Researcher: The target is an archaeal AbrB/MazE/SpoVT family DNA-binding domain-containing protein: MAELEFYGSATVGERGQIALPASLRRELDINAGDKILIFGKKEWKKWGFMAAKVEVLEKLLQEIEKEIRKLMEGAKNNNKNP

The starting design is a 65-residue minibinder: DPYARKVGEKLADVFDSRATAYGAMADGRSTNGDIMRALEKFQSDTQKARQAVDDYVADERRRAQ

Predicted starting complex, target first:
Amino acid sequence: MAELEFYGSATVGERGQIALPASLRRELDINAGDKILIFGKKEWKKWGFMAAKVEVLEKLLQEIEKEIRKLMEGAKNNNKNP
Amino acid sequence: DPYARKVGEKLADVFDSRATAYGAMADGRSTNGDIMRALEKFQSDTQKARQAVDDYVADERRRAQ
Repeated sequence: MAELEFYGSATVGERGQIALPASLRRELDINAGDKILIFGKKEWKKWGFMAAKVEVLEKLLQEIEKEIRKLMEGAKNNNKNP
Repeated sequence: DPYARKVGEKLADVFDSRATAYGAMADGRSTNGDIMRALEKFQSDTQKARQAVDDYVADERRRAQ
């Protein structure tokens, strides 16, 4: 993982709710009405879960697709002259 | 919510195949064929995750209407 940024803490209420810290909402541009997906993996149970905005996931996956193409092109040309 | 669950499942696949691909590139014993197969899996998983996100957004829009 890259660097961690601390945005404060939140207490879980009796209905399972939390209030996102204002600094987190401002930094990540989280506004009323936004949808946040919460997911995890078995391997993550030692450190919890992830949450992400849908449009961030869309952008992330687009950037990953671009990077994969560059990696594949580099691997194909690795042992060849230009 | 089956759409959200699918997004999570496909994202997990992406993280797993990403780790495999970077592991193969770092391992001196990997052939170029090994590396390409790992990258192809990473690409396929990423495409499936993108589709799962698109499906989630489409379903959310239908519910909001």

Where do they meet?

Modeller: The binder's first helix lies across target strand residues Leu37, Phe39 and Met50. Its second follows a helical stretch of the target that includes Leu61, Ile64, Ile68 and Met72. Charged target residues such as Lys41 and Glu65 accompany this largely hydrophobic surface. All structures and binding effects here are computed, not measured.

Researcher: What does Val53→Tyr do in the second helix?

Modeller: It is expected to give a stronger binder, which becomes the baseline. Valine touches only target Glu58, whereas tyrosine also reaches Leu57 and Leu61, so the ring probably covers hydrophobic surface that valine is too short for. Other contacts shift too, with binder Asp13 gaining a salt bridge to target Lys41.

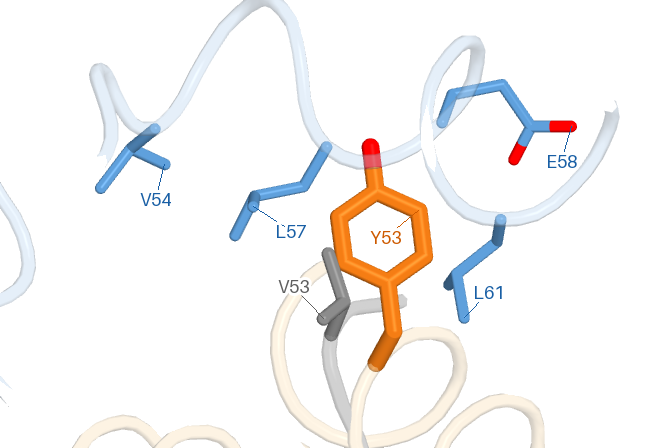
Val53→Tyr, with the old side chain gray, the new one orange, and target Val54, Leu57, Glu58 and Leu61 blue. Here and below, any dashes link polar atoms that lie close in one sampled model; the discussion ignores those that don't recur across predictions.

Researcher: And Gly8→Asp, in the first helix?

Modeller: A much weaker binder is predicted. Glycine just grazes target Leu37 and Phe39, while aspartate presses against Phe39. A carboxylate there probably sheds water without finding a compensating polar partner.

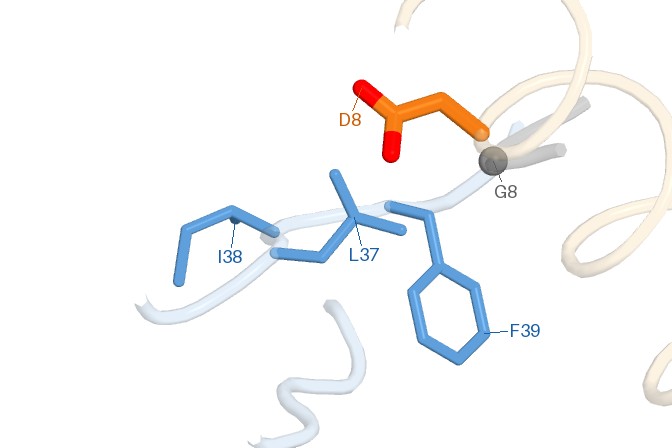
Gly8→Asp beside target Leu37, Ile38 and Phe39.

Researcher: How about Asp16→Arg/Ala49→Asn/Tyr53→Phe?

Modeller: That design is expected to bind far more weakly. Arg16 loses the aspartate's salt bridge to target Lys41, and binder Asp13 loses its own. Asn49 leans on target Leu61, while Phe53 trades target Leu57 for Val54. Positive charge near the lysine is a plausible cause, but this round cannot separate the mutations.

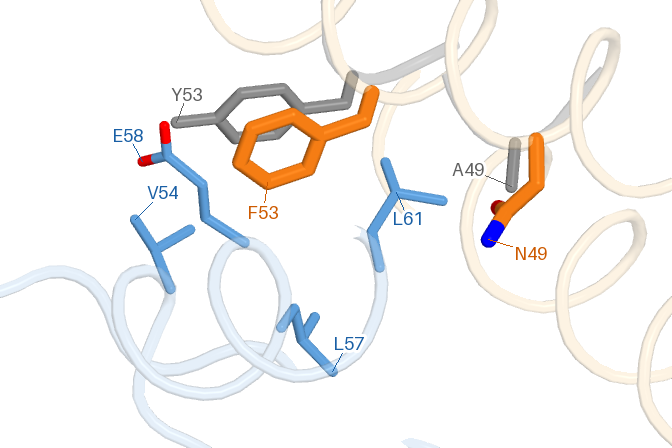
Tyr53→Phe/Ala49→Asn with target Val54, Leu57, Glu58 and Leu61.

Researcher: What happens with Asp13→Arg alone?

Modeller: The prediction is a weaker binder. The salt bridge to target Lys41 disappears, arginine finds no lasting partner, and binder Ala12 comes away from target Gly40 and Lys41. This part of the first helix seems to need an acid facing the lysine.

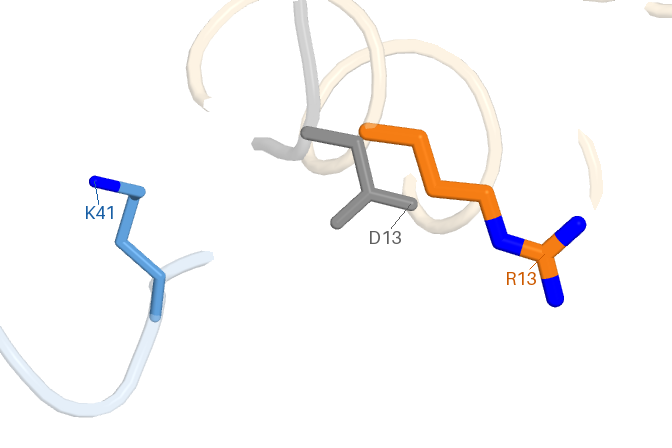
Asp13→Arg near target Lys41.

Researcher: And Arg50→Gly, in the second helix?

Modeller: Predicted binding is about unchanged, so the baseline keeps arginine. Glycine gives up salt bridges to target Glu58 and Glu65 and only brushes Leu61. Binder Ala49 now meets that leucine, and binder Asp54 no longer sits near the like charge of target Glu58. Those shifts may compensate, or the bridges may contribute little.

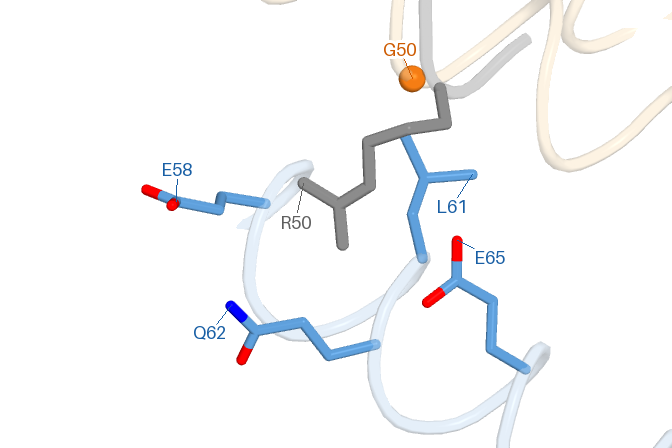
Arg50→Gly with target Glu58, Leu61, Gln62 and Glu65.

Researcher: What comes of Phe15→Tyr/Arg18→Phe/Tyr53→Phe?

Modeller: It is expected to be a much weaker binder, and it cannot be placed reliably on the target. In the baseline, Phe15 nestles among target Phe39, Trp44 and Met50, Arg18 pairs with target Glu67, and Tyr53 covers target Leu57 and Leu61. A hydroxyl might suit position 15 poorly, but there are no new contacts to test that idea.

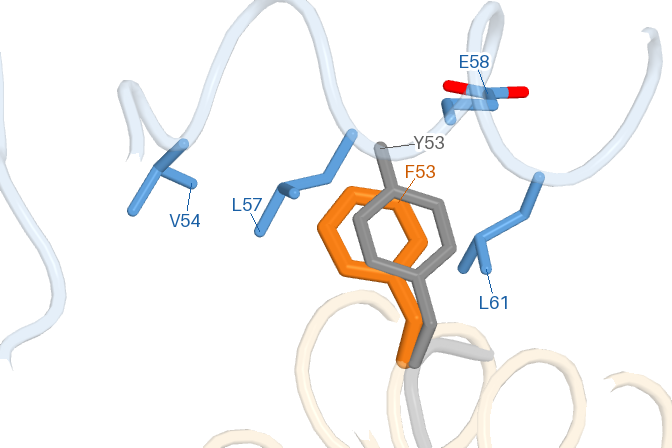
Tyr53→Phe with target Val54, Leu57, Glu58 and Leu61.

Researcher: And Leu11→Met/Asp13→Trp/Ile35→Leu?

Modeller: Modelled binding is weaker. Met11 keeps target Phe39 but loses Leu57, Trp13 cannot form the salt bridge to target Lys41, and Leu35, at a position previously out of contact, only skims target Ala75. The lost bridge echoes Asp13→Arg, though the other mutations may contribute.

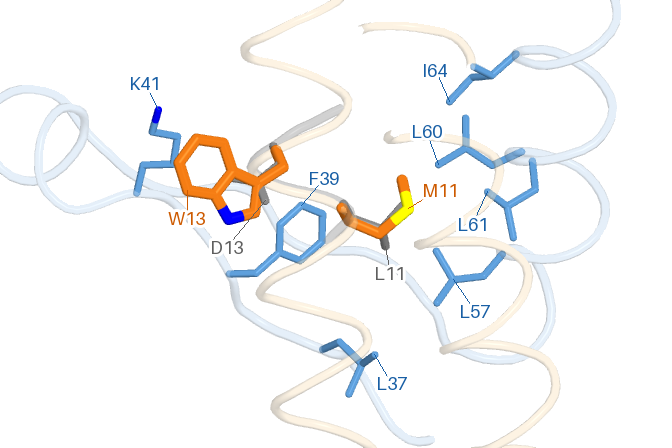
Leu11→Met/Asp13→Trp with target residues including Phe39, Lys41 and Leu57.

Researcher: How does Phe15→Leu/Phe42→Tyr/Arg50→Tyr fare?

Modeller: A weaker binder is expected. Position 15 loses target Met50, and position 42 loses target Glu67. Tyr50 replaces the arginine's salt bridges with hydrogen bonds to target Glu58 and Gln62. These gains apparently fail to offset the losses, though no single mutation can be blamed.

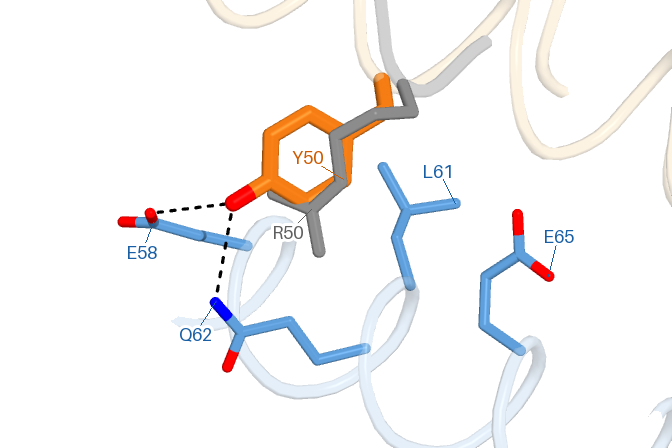
Arg50→Tyr with target Glu58, Leu61, Gln62 and Glu65.

Researcher: What about Val7→Ala/Phe42→Tyr/Tyr56→Gln?

Modeller: Binding is predicted to be far weaker, with no dependable structure for the complex. In the baseline, Val7 rests on target Leu37, Phe42 on target Ile64, Glu67 and Ile68, and Tyr56 on target Val54. Making these side chains smaller or more polar may loosen several patches at once.

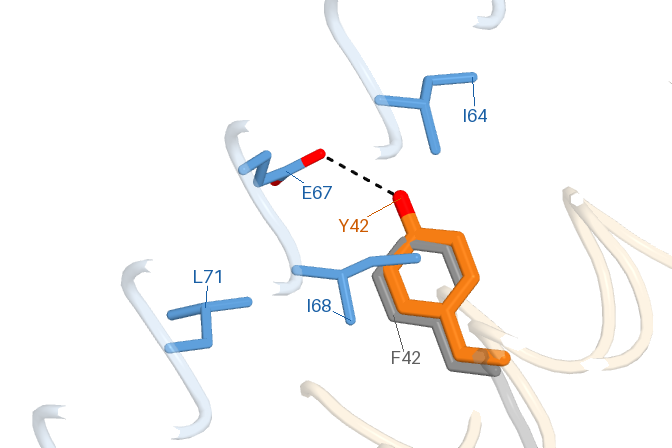
Phe42→Tyr with target Ile64, Glu67, Ile68 and Leu71.

Researcher: And Phe42→Trp alone?

Modeller: This is expected to be a stronger binder and becomes the baseline. Tryptophan meets the same target residues, Ile64, Glu67 and Ile68, so its larger ring may simply cover them better. Along the second helix, binder Met36, Glu40 and Thr46 gain contact with target Lys76, Met72 and Glu65, respectively, although binder Arg18 loses its bridge to target Glu67.

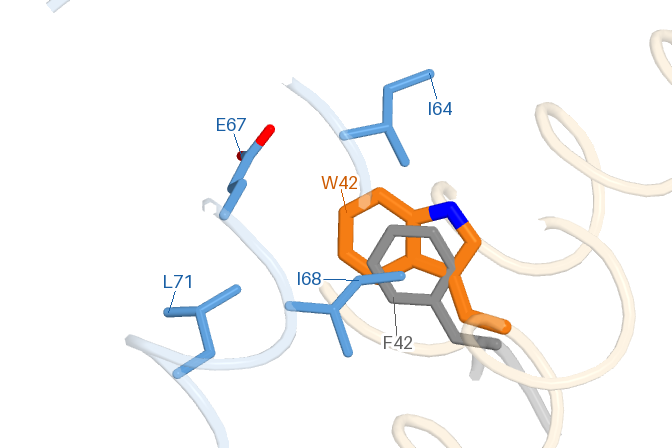
Phe42→Trp with target Ile64, Glu67, Ile68 and Leu71.

Researcher: What does Phe15→Met/Arg18→Leu/Leu39→Ile do?

Modeller: It yields a much weaker binder in the predictions. Met15 loses target Phe39, Leu18 loses a faint contact with target Glu67, and binder Ile39 keeps target Met72 but not Leu71. Binder Met36 and Glu40 also leave target Met72. Thinner hydrophobic packing on both helices is the likely combined cause.

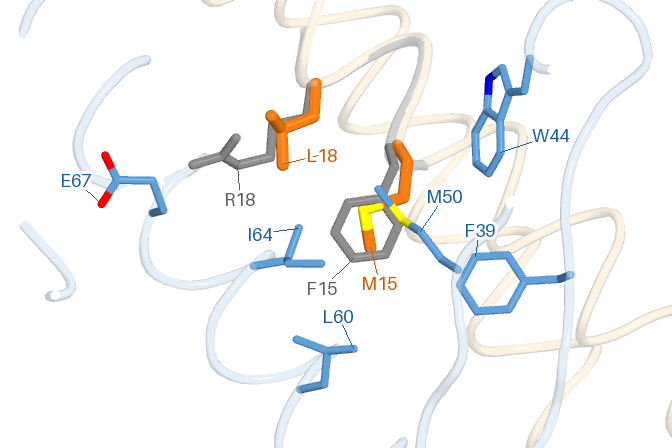
Phe15→Met/Arg18→Leu with target residues including Phe39, Trp44, Met50 and Glu67.

Researcher: And Asp1→Ser/Ala4→Leu/Gln51→Ser?

Modeller: A stronger binder is expected, and all three mutations enter the baseline. Ala4 hardly reaches target Leu37, whereas Leu4 settles against target Val54. Positions 1 and 51 have no persistent target contact before or after. Added hydrophobic contact early in the first helix is the most visible explanation, but this round does not isolate it.

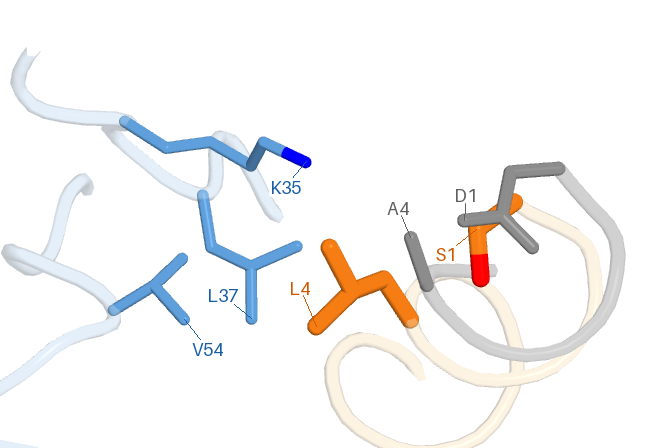
Ala4→Leu/Asp1→Ser with target Lys35, Leu37 and Val54.

Researcher: How about Leu11→Arg?

Modeller: Predicted binding becomes much weaker. Arginine still lies against target Phe39, but binder Phe15 loses that ring, and binder Tyr53 loses target Leu61. As at position 8, a charge probably fits poorly on this nonpolar surface.

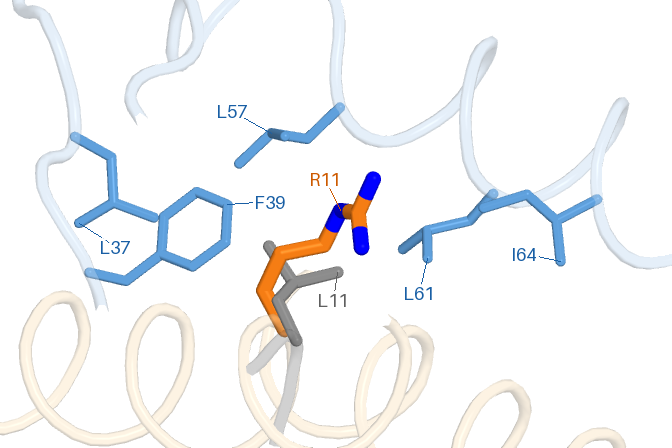
Leu11→Arg with target Leu37, Phe39, Leu57, Leu61 and Ile64.

Researcher: What does Tyr56→Thr do, late in the second helix?

Modeller: It is expected to make a weaker binder. Tyrosine rests on target Val54, while threonine holds no stable contact, presumably because it is too short.

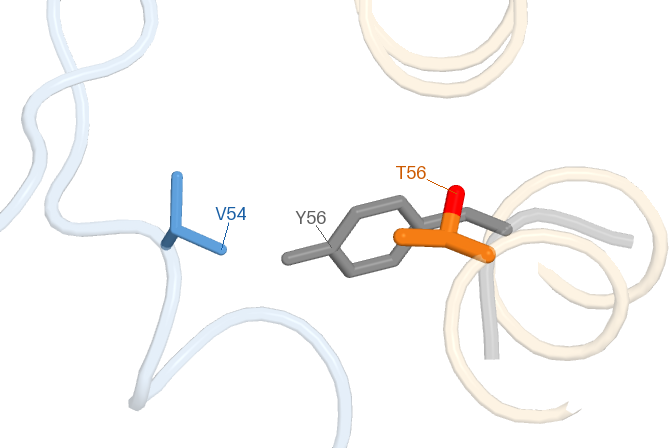
Tyr56→Thr near target Val54.

Researcher: And Tyr56→Arg?

Modeller: A far weaker binder is predicted. The complex is too uncertain to show what replaces the contact with target Val54, but length alone seems no substitute for the ring.

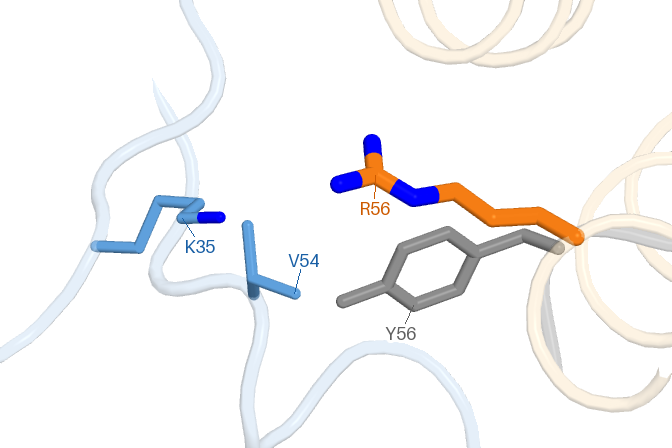
Tyr56→Arg laid onto the earlier design's pose, with target Lys35 and Val54.

Researcher: What about Tyr56→Lys?

Modeller: This too is expected to bind much more weakly. Lysine loses target Val54 and sits near the like charge of target Lys35. The binder shifts, pulling its Leu4, Val7 and Asp13 off target Val54, Leu37 and Lys41. Losing the ring could explain all three results here, with repulsion adding to the cost for lysine and perhaps arginine.

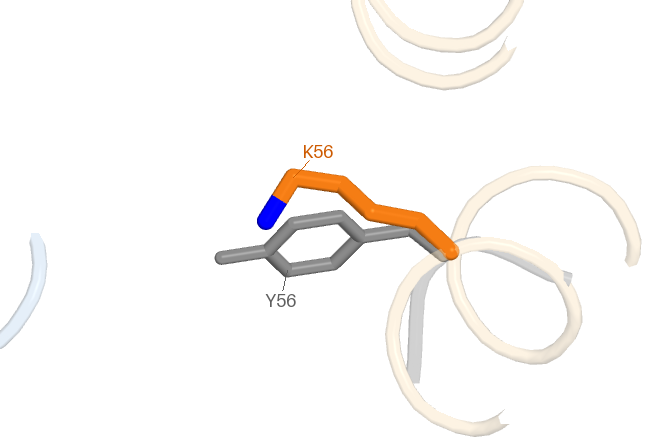
Tyr56→Lys, with the old binder laid onto the new pose.

Researcher: And Arg18→Leu alone?

Modeller: The prediction is weaker binding. In this baseline, Arg18 again forms a salt bridge with target Glu67. Leucine makes no lasting contact, and binder Tyr22 and Trp42 also lose that glutamate. Arginine may help hold it in place, although the gain with Phe42→Trp suggests the bridge itself is not indispensable.

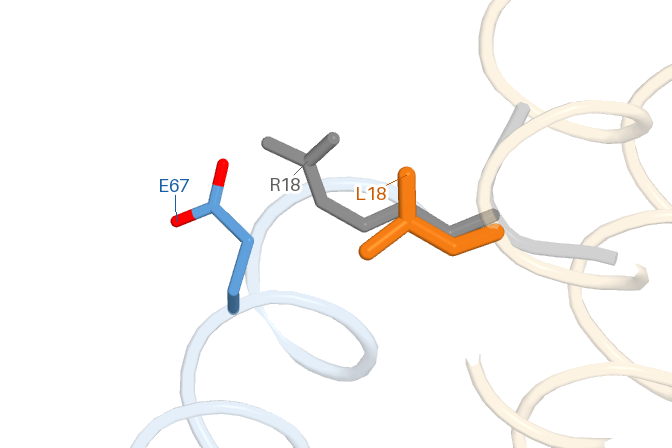
Arg18→Leu near target Glu67.

Researcher: Which design comes out best overall?

Modeller: The one carrying Asp1→Ser/Ala4→Leu/Phe42→Trp/Gln51→Ser/Val53→Tyr, which is expected to be a much stronger binder than the start and has a confidently modelled interface: SPYLRKVGEKLADVFDSRATAYGAMADGRSTNGDIMRALEKWQSDTQKARSAYDDYVADERRRAQ

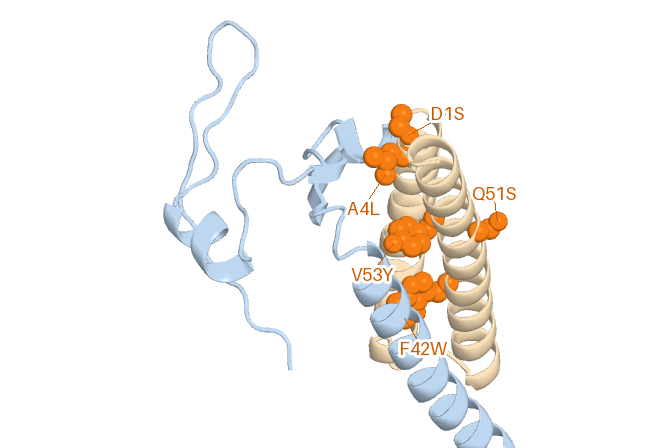
The final complex, with the target pale blue, the binder pale orange, and side chains that differ from the start as orange spheres.

Researcher: So what does this target want from a binder?

Modeller: The predictions favor large aromatics against the target's helical surface: binder Trp42 over target Ile64, Ile68 and Leu71, Tyr53 over target Leu57 and Leu61, and Tyr56 on target Val54. Single mutations support each. They also favor nonpolar Leu11 on target Phe39 and, judging only from combined mutations, binder Leu4, Phe15 and Leu39.

For charge, they favor an acid at binder position 13, and probably 16, facing target Lys41, plus arginine at 18 near target Glu67. Binder Arg50 appears dispensable. They disfavor charges at binder positions 8 and 11, beside target Phe39, and a short or positive side chain at 56.